Client: What surface of the target does this nanobody cover?

Consultant: The target is a putative bacterial SnoaL-like aldol condensation-catalyzing enzyme. The binder covers a pocket lined with aromatic residues, a phenylalanine-rich helix beside it, and nearby strands and loops bearing charged side chains. All structures and outcomes here are computed, not measured.

Client: Here is the target: MKKAGFTFSFILLFAFNSFSQDQKAMLFSKDPQLAKNKKLVYDFWREVLEGGHLDLASKYLLPTYIQHNPNVPTGRQGFIDFFSKFAKPRVISATIKENLISIVAEGDLVVLSFKEEHPDPKAPGKKYTTTSFDMLRIENNKIAEHWDSALKE

And here is the starting binder: QVQLQESGGGLVQAGGSLRLSCAASGSIFSRHGMGWYRQAPGKEREFVAGIIDTEITNYADSVKGRFTISRDNAKNTVYLQMNSLKPEDTAVYYCAVNEVIIRGFRPEMSEDPAYWGQGTQVTVSS

How do they meet?

Consultant: Numbering runs sequentially along each chain, with no antibody scheme. From the binder's third binding loop, CDR3, Phe105 reaches the pocket formed by target Phe44, Trp45, Leu49, Phe79, Phe83 and His146. CDR2 and CDR3 both meet the helix carrying target Phe82, Lys85 and Phe86. Each trial is compared with the parent, meaning the best design so far.

Client: Does combining Glu99Tyr, Ile102Trp and Phe105Gln sacrifice binding strength?

Consultant: Yes, a great deal of predicted strength is sacrificed. In the parent's CDR3, Glu99 forms a salt bridge with target Lys88, Ile102 rests against target Phe83 and Ala87, and Phe105 occupies the pocket. The variant cannot be placed reliably. Polar glutamine may be a poor substitute for a buried ring, but no mutation is isolated.

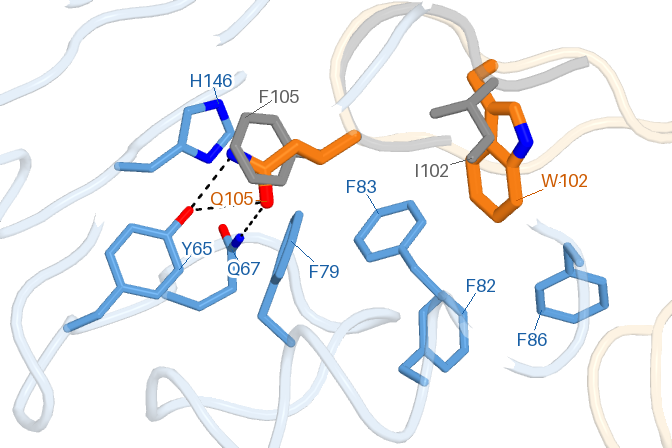
Phe105Gln and Ile102Trp near target Phe79, Phe83, Phe86 and His146, with old side chains gray, new ones orange and target residues blue. Dashes in these pictures mark polar contacts in a single prediction; the discussion ignores those that don't recur across predictions.

Client: Is binding diminished in the Arg103Lys variant?

Consultant: No, predicted binding is essentially undiminished, and the parent stays. Either side chain at this CDR3 position lies against target Glu98 and Glu116, which suggests that one long, positive residue can stand in for the other beside these acids.

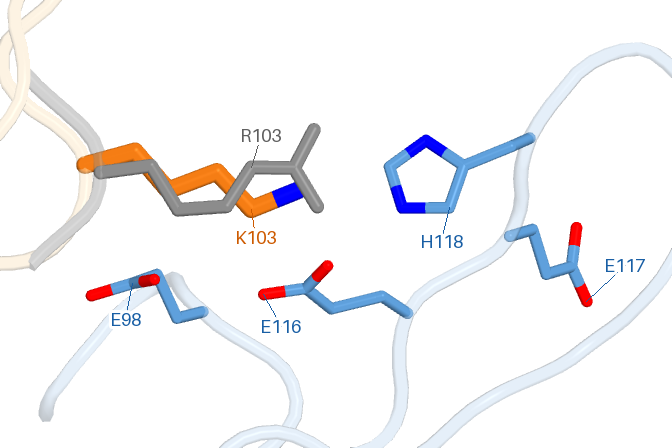
Arg103Lys with target Glu98, Glu116, Glu117 and His118.

Client: Should Ile101Gln with Ile102Tyr and Glu108Gln be avoided?

Consultant: Yes, predicted binding drops. In CDR3, Tyr102 keeps isoleucine's partners, adds target Phe86 and hydrogen-bonds to the backbone of target Ala87. Gln108 removes a negative charge near target Glu116, while position 101 has no lasting contact either way. Although binder Arg103 loses target Glu98, most changes look helpful, so the contacts do not explain the drop.

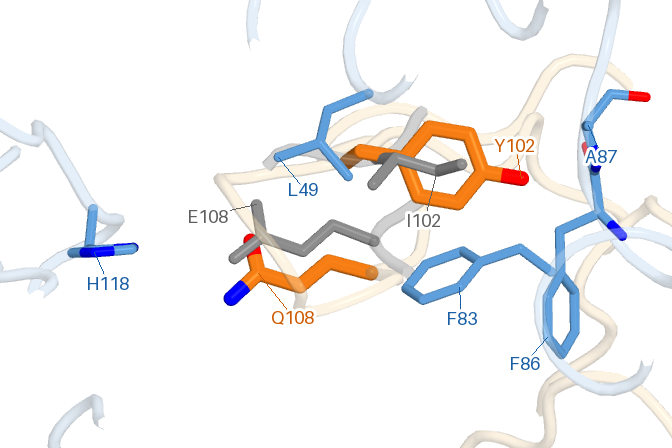
Ile102Tyr and Glu108Gln with target Phe83, Phe86, Ala87 and His118.

Client: Do Ser30Asp, Ile101Val and Phe105Arg sacrifice strength?

Consultant: Yes, the predicted loss is large. In the parent, Ser30 of CDR1 only grazes target Lys85, Ile101 has no regular partner, and Phe105 sits in the pocket. No dependable binding arrangement emerges for the variant. Burying arginine's charge among hydrophobic residues is a plausible cause, though the other mutations may contribute.

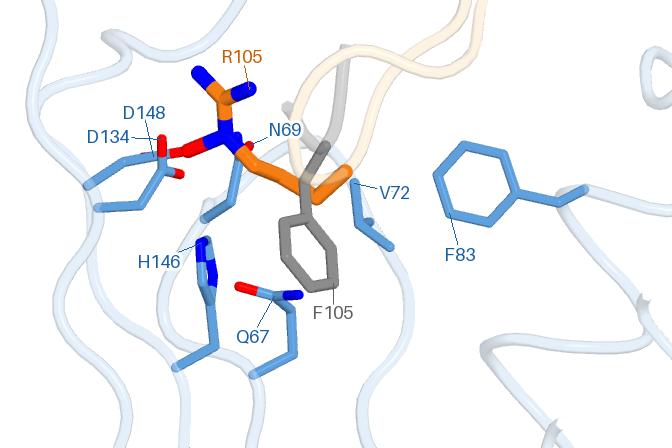
Phe105Arg with target Gln67, Phe83, Asp134, His146 and Asp148.

Client: Is binding diminished with Asp53Leu, Glu99Lys and Ser110Ala?

Consultant: No, predicted binding is enhanced, and this becomes the parent. In CDR2, Asp53's salt bridge to target Lys85 gives way to leucine nestling against target Phe82, Lys85 and Phe86. In CDR3, Lys99 gives up the bridge to target Lys88, and position 110 remains without a steady partner. A nonpolar side chain probably suits this aromatic helix, but the gain belongs to the three mutations together.

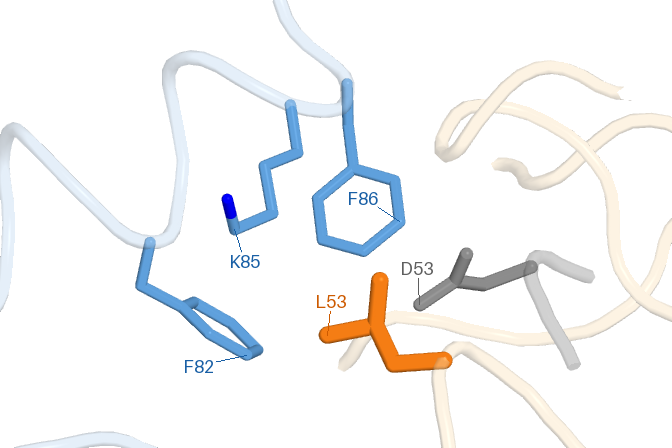
Asp53Leu with target Phe82, Lys85 and Phe86.

Client: Should Glu55Arg be avoided?

Consultant: Yes, modelled binding drops. Glu55 in CDR2 lightly brushes target Asn71 and Lys152. Arginine puts a positive charge near that lysine, so repulsion is a likely cost. Binder Tyr59 also loses its hold on target Glu153.

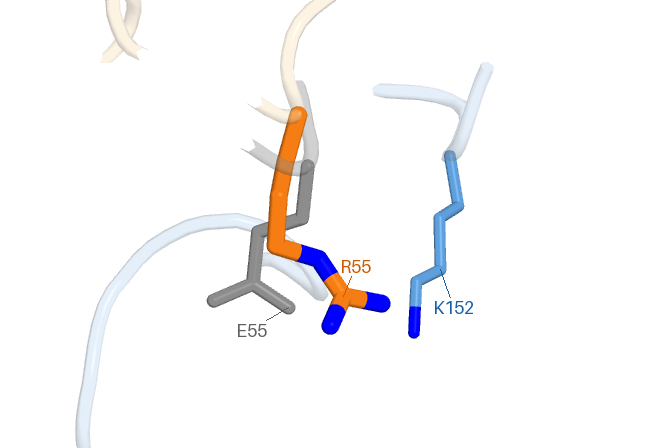
Glu55Arg with target Lys152.

Client: Does Glu55Tyr sacrifice strength?

Consultant: No, predicted strength improves, and Tyr55 joins the parent. Where glutamate skims target Asn71 and Lys152, tyrosine skims target Asn71 and Phe82. A neutral ring may suit the edge of the aromatic patch, although such faint contacts explain little.

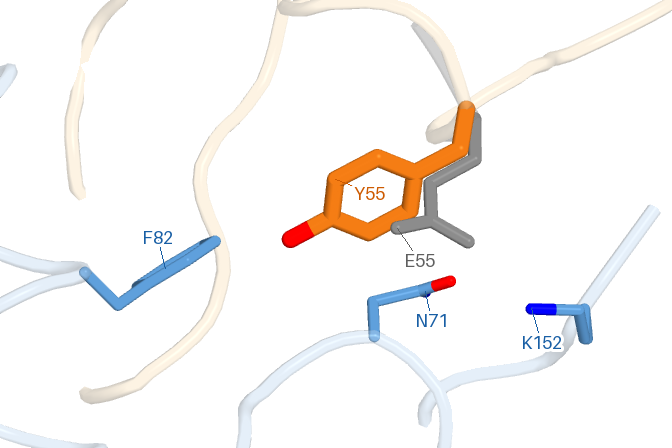
Glu55Tyr with target Asn71, Phe82 and Lys152.

Client: Is binding diminished with Phe29Gly, Thr54Asp and Pro107Val?

Consultant: No, it is predicted to be enhanced, and all three carry forward. Position 29 in CDR1 and position 54 in CDR2 have no persistent target contact before or after. Val107 in CDR3 leans on target Phe82 and Phe86, just as proline does. The contacts leave the gain unexplained; altered loop flexibility is one possibility.

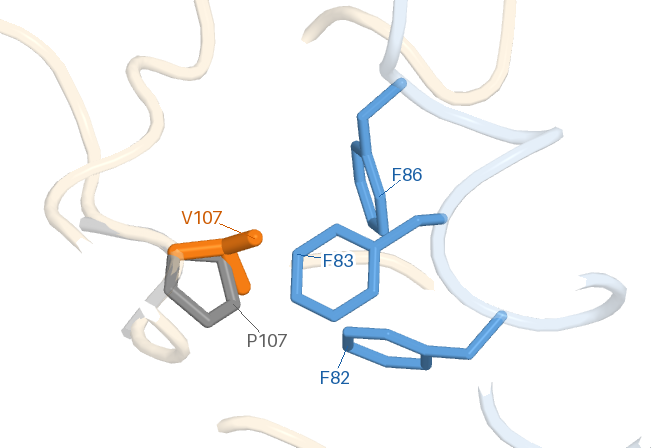
Pro107Val with target Phe82, Phe83 and Phe86.

Client: Should Val100Phe with Phe105Tyr and Glu111Gln be avoided?

Consultant: Yes, predicted binding drops sharply. Within CDR3, position 100 still touches target Phe86, and Tyr105 keeps the pocket contacts while gaining others, including a hydrogen bond to target Tyr65. However, Gln111 loses the salt bridge to target Lys127, and CDR1 loses hydrogen bonds to the backbone of target Lys85 and Phe86. The bulkier residues may shift the binder, though the blame cannot be divided.

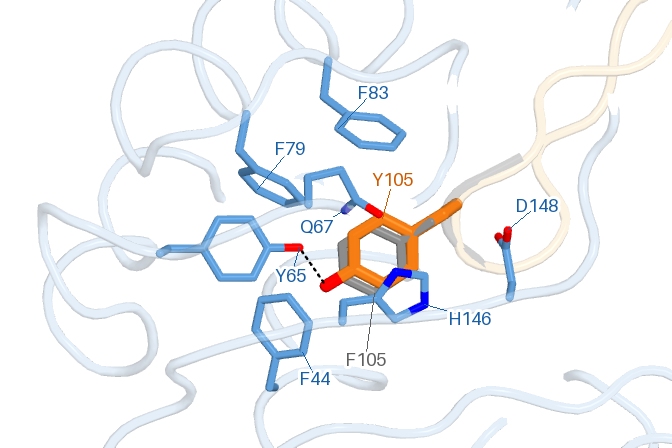
Phe105Tyr with target Phe44, Tyr65, Gln67, Phe79 and His146.

Client: Does Leu53Pro sacrifice strength?

Consultant: Yes, predicted strength falls steeply. The parent's Leu53 lies against target Lys85 and Phe86, whereas proline makes no stable contact. Nearby, binder Ile56 leaves target Asn71 and Phe82, and binder Tyr59 loses its hydrogen bond to target Glu153. Proline restricts the backbone, so it probably reshapes CDR2 as well as removing leucine's packing.

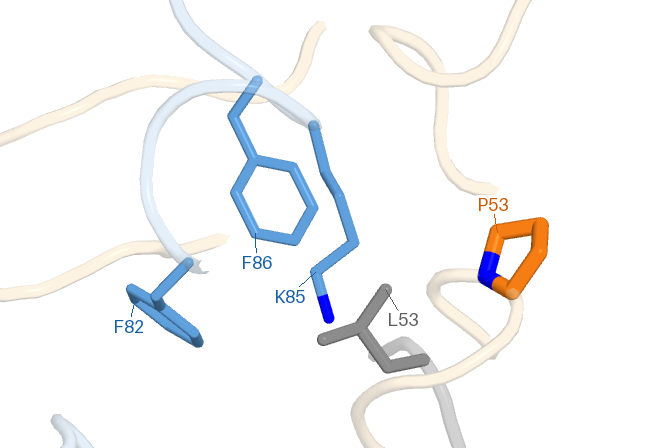
Leu53Pro with target Phe82, Lys85 and Phe86.

Client: Is binding diminished with Asn58Asp, Tyr59Leu and Phe105Thr?

Consultant: Yes, computed binding is diminished. In CDR2, position 58 stays marginal, while Leu59 gives up tyrosine's packing and backbone hydrogen bond with target Glu153. Thr105 hydrogen-bonds to target Asp148 but no longer reaches target Phe44, Trp45 or Phe79. New polar contacts apparently fail to repay what the combination loses.

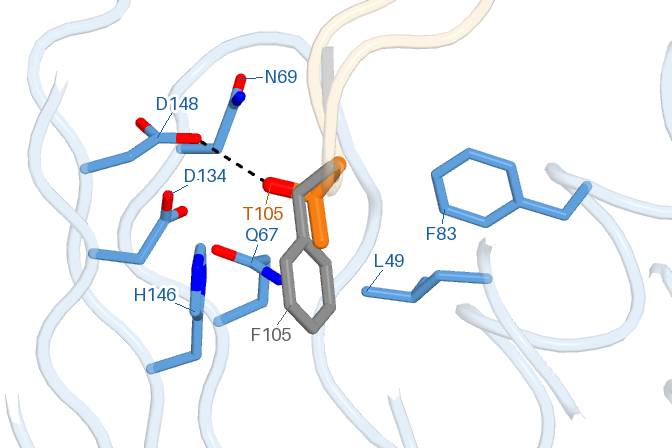
Phe105Thr with target Leu49, Phe83, His146 and Asp148.

Client: Should Ile52Asp be avoided?

Consultant: Yes, expected binding drops heavily. Ile52 in CDR2 presses against target Phe86, while aspartate finds no steady partner. Binder Arg31 also loses its hydrogen bonds to the backbone of target Phe86 and Ala87. This single mutation suggests that hydrophobic contact here also helps keep CDR1 seated.

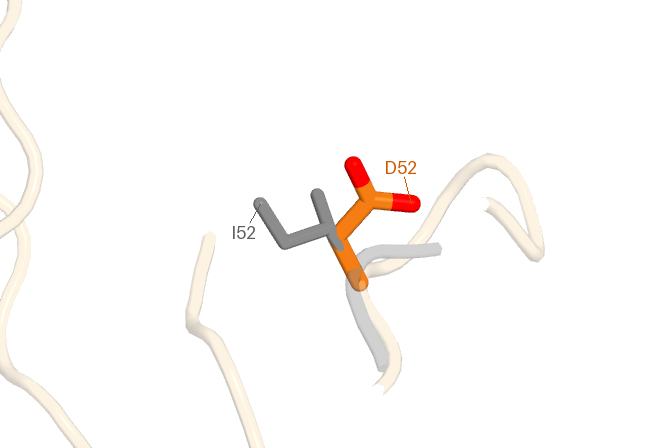
Ile52Asp, with the old binder laid onto the new pose and no target residue close enough to draw.

Client: Do Lys99Arg, Arg103Lys and Val107Pro sacrifice strength?

Consultant: Yes, much predicted strength is lost. In CDR3, Arg99 brings positive charge near target Arg90, where lysine has no steady contact. Position 103 remains peripheral, and Pro107 retains target Phe82 and Phe86. Binder Arg31 and Tyr55 each lose a hydrogen bond. Repulsion and a stiffer loop could both contribute, but this trial separates neither.

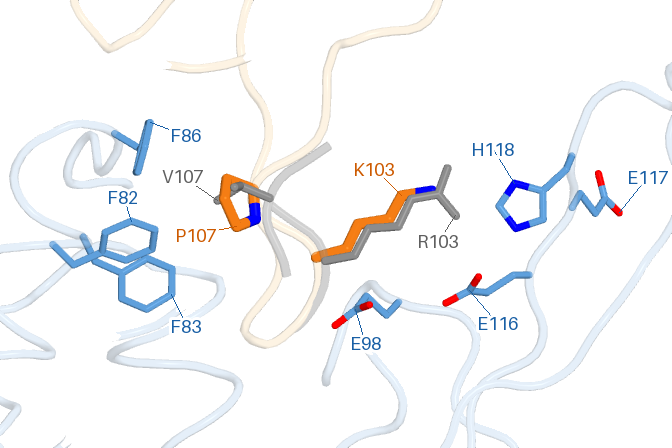
Val107Pro and Arg103Lys with target Phe82, Phe86, Glu98 and Glu116.

Client: Is binding diminished with Thr57Glu, Arg103Gly and Glu111Val?

Consultant: Yes, it is greatly diminished in the prediction. The parent's Thr57 in CDR2 grazes target Glu153, its Arg103 skirts an acidic patch, and its Glu111 touches target Pro119 and pairs with target Lys127. The variant has no trustworthy placement, so repulsion from Glu57, a looser CDR3 and the missing salt bridge are only candidate explanations.

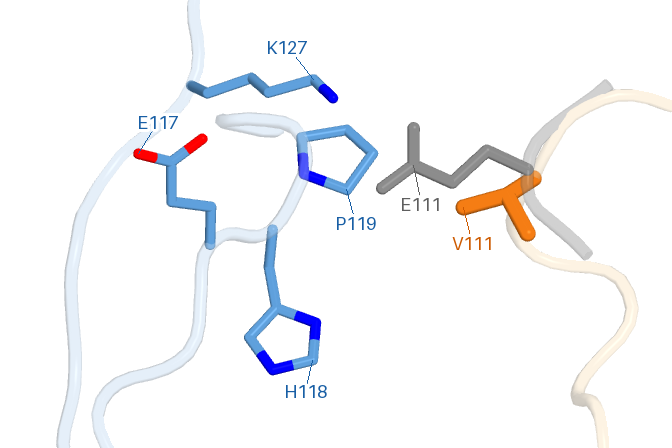
Glu111Val, with the variant laid onto the earlier design's pose, beside target Glu117, His118, Pro119 and Lys127.

Client: Should Tyr59Ile with Phe105Trp and Arg106Leu be avoided?

Consultant: Yes, predicted binding drops. Ile59 keeps the backbone hydrogen bond to target Glu153 but loses the packing. Trp105 extends its pocket contacts to target Val72, Phe83 and Leu136 and hydrogen-bonds to target Tyr65. Next to it in CDR3, Leu106 forfeits the salt bridge to target Glu116. Either those losses outweigh a fuller pocket, or perhaps tryptophan itself fits less comfortably.

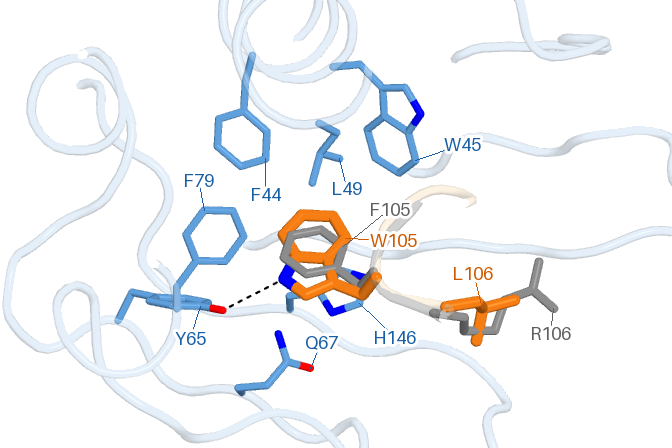
Phe105Trp and Arg106Leu with target Phe44, Trp45, Tyr65 and His146.

Client: Do Tyr55Arg, Asn58Thr and Arg103Lys sacrifice strength?

Consultant: No, predicted strength is roughly preserved, and the parent stays. Arg55 loses tyrosine's hydrogen bond to the backbone of target Asn71 and just brushes target Phe82. Binder positions 58 and 103 remain on the fringe. Here Arg55 shows no close approach to target Lys152, which may be why the outcome differs from Glu55Arg.

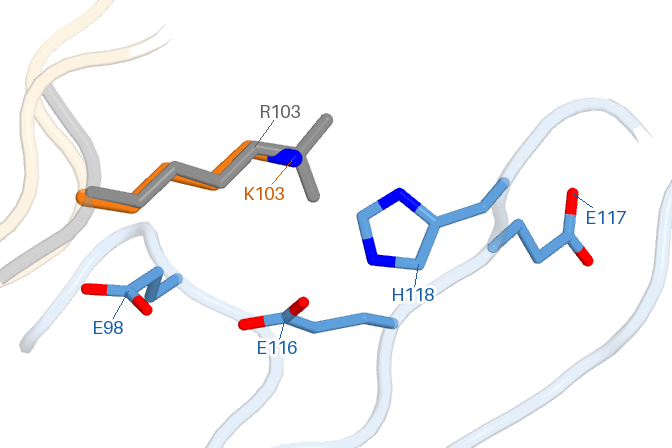
Arg103Lys beside target Glu98, Glu116, Glu117 and His118.

Client: Is binding diminished with Tyr59Phe, Phe105Pro and Arg106Leu?

Consultant: Yes, predicted binding is severely diminished. The parent's residues engage target Glu153, the pocket and target Glu116, respectively, while the variant settles into no convincing pose. Proline probably cannot fill the pocket and may distort CDR3, and leucine cannot form a salt bridge, but their shares are unknown.

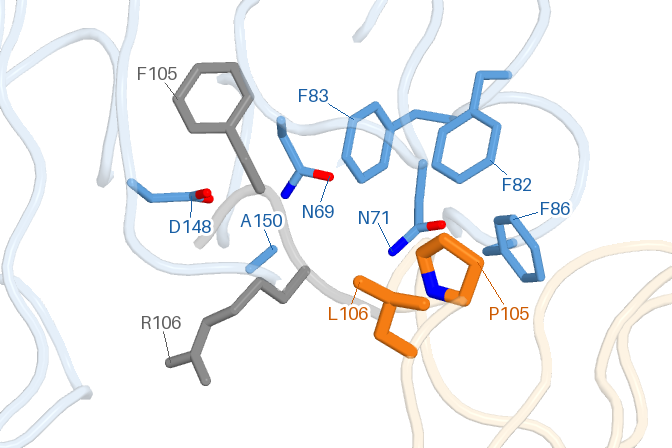
Phe105Pro and Arg106Leu, with the variant laid onto the earlier design's pose, near target Phe82, Phe83, Asp148 and Ala150.

Client: Should Arg103Lys alone be avoided in this parent?

Consultant: Not necessarily; it is predicted to be neutral, and the parent stays. Arginine makes only glancing contact with target Glu98, Glu116, Glu117 and His118, and lysine with just the first and last. Such a loose fit seems to tolerate either.

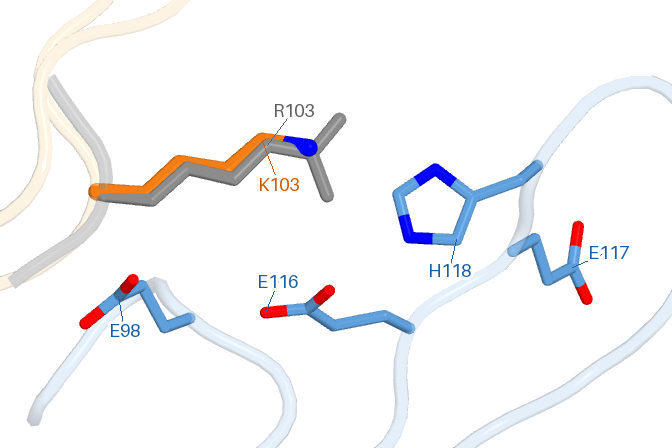
Arg103Lys near target Glu98, Glu116, Glu117 and His118.

Client: Which design is best overall?

Consultant: The one carrying Phe29Gly, Asp53Leu, Thr54Asp, Glu55Tyr, Glu99Lys, Pro107Val and Ser110Ala. It is predicted to bind far better than the start, with a confidently modelled interface. Its sequence is: QVQLQESGGGLVQAGGSLRLSCAASGSIGSRHGMGWYRQAPGKEREFVAGIILDYITNYADSVKGRFTISRDNAKNTVYLQMNSLKPEDTAVYYCAVNKVIIRGFRVEMAEDPAYWGQGTQVTVSS

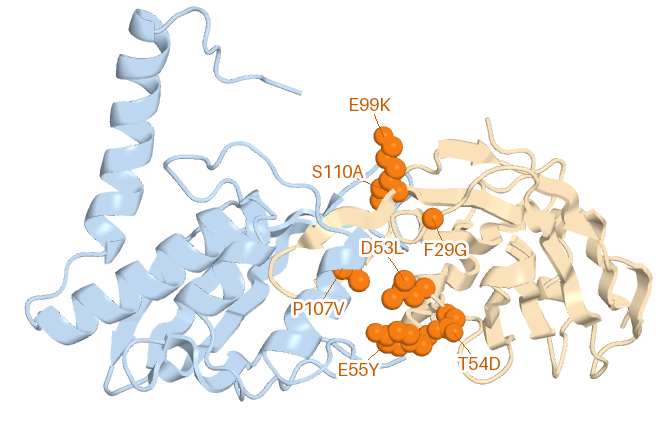
The whole final complex, with the target pale blue, the binder pale orange and side chains that differ from the start as orange spheres.

Client: What does this target want from a binder?

Consultant: The predictions favor hydrophobic cover over target Phe82 and Phe86, supplied by binder Ile52, Leu53, Ile56, Val100, Ile102 and Val107. The clearest things to avoid are aspartate at 52 and proline at 53, each very costly alone.

For the pocket, they favor keeping binder Phe105. Every design replacing it fares worse, even with extra hydrogen bonds, although all carry other mutations too.

Around that core, the favored design uses binder Ser30, Arg31 and Tyr55 to hydrogen-bond to the target's backbone, and binder Tyr59 to hold target Glu153. Binder Arg106 and Glu111 supply opposite charges for target Glu116 and Lys127, though neither bridge is tested alone. Binder position 103 accepts arginine or lysine, and tyrosine beats glutamate at 55. Finally, the predictions favor keeping positive charge from closely approaching target Lys152 and, less certainly, target Arg90.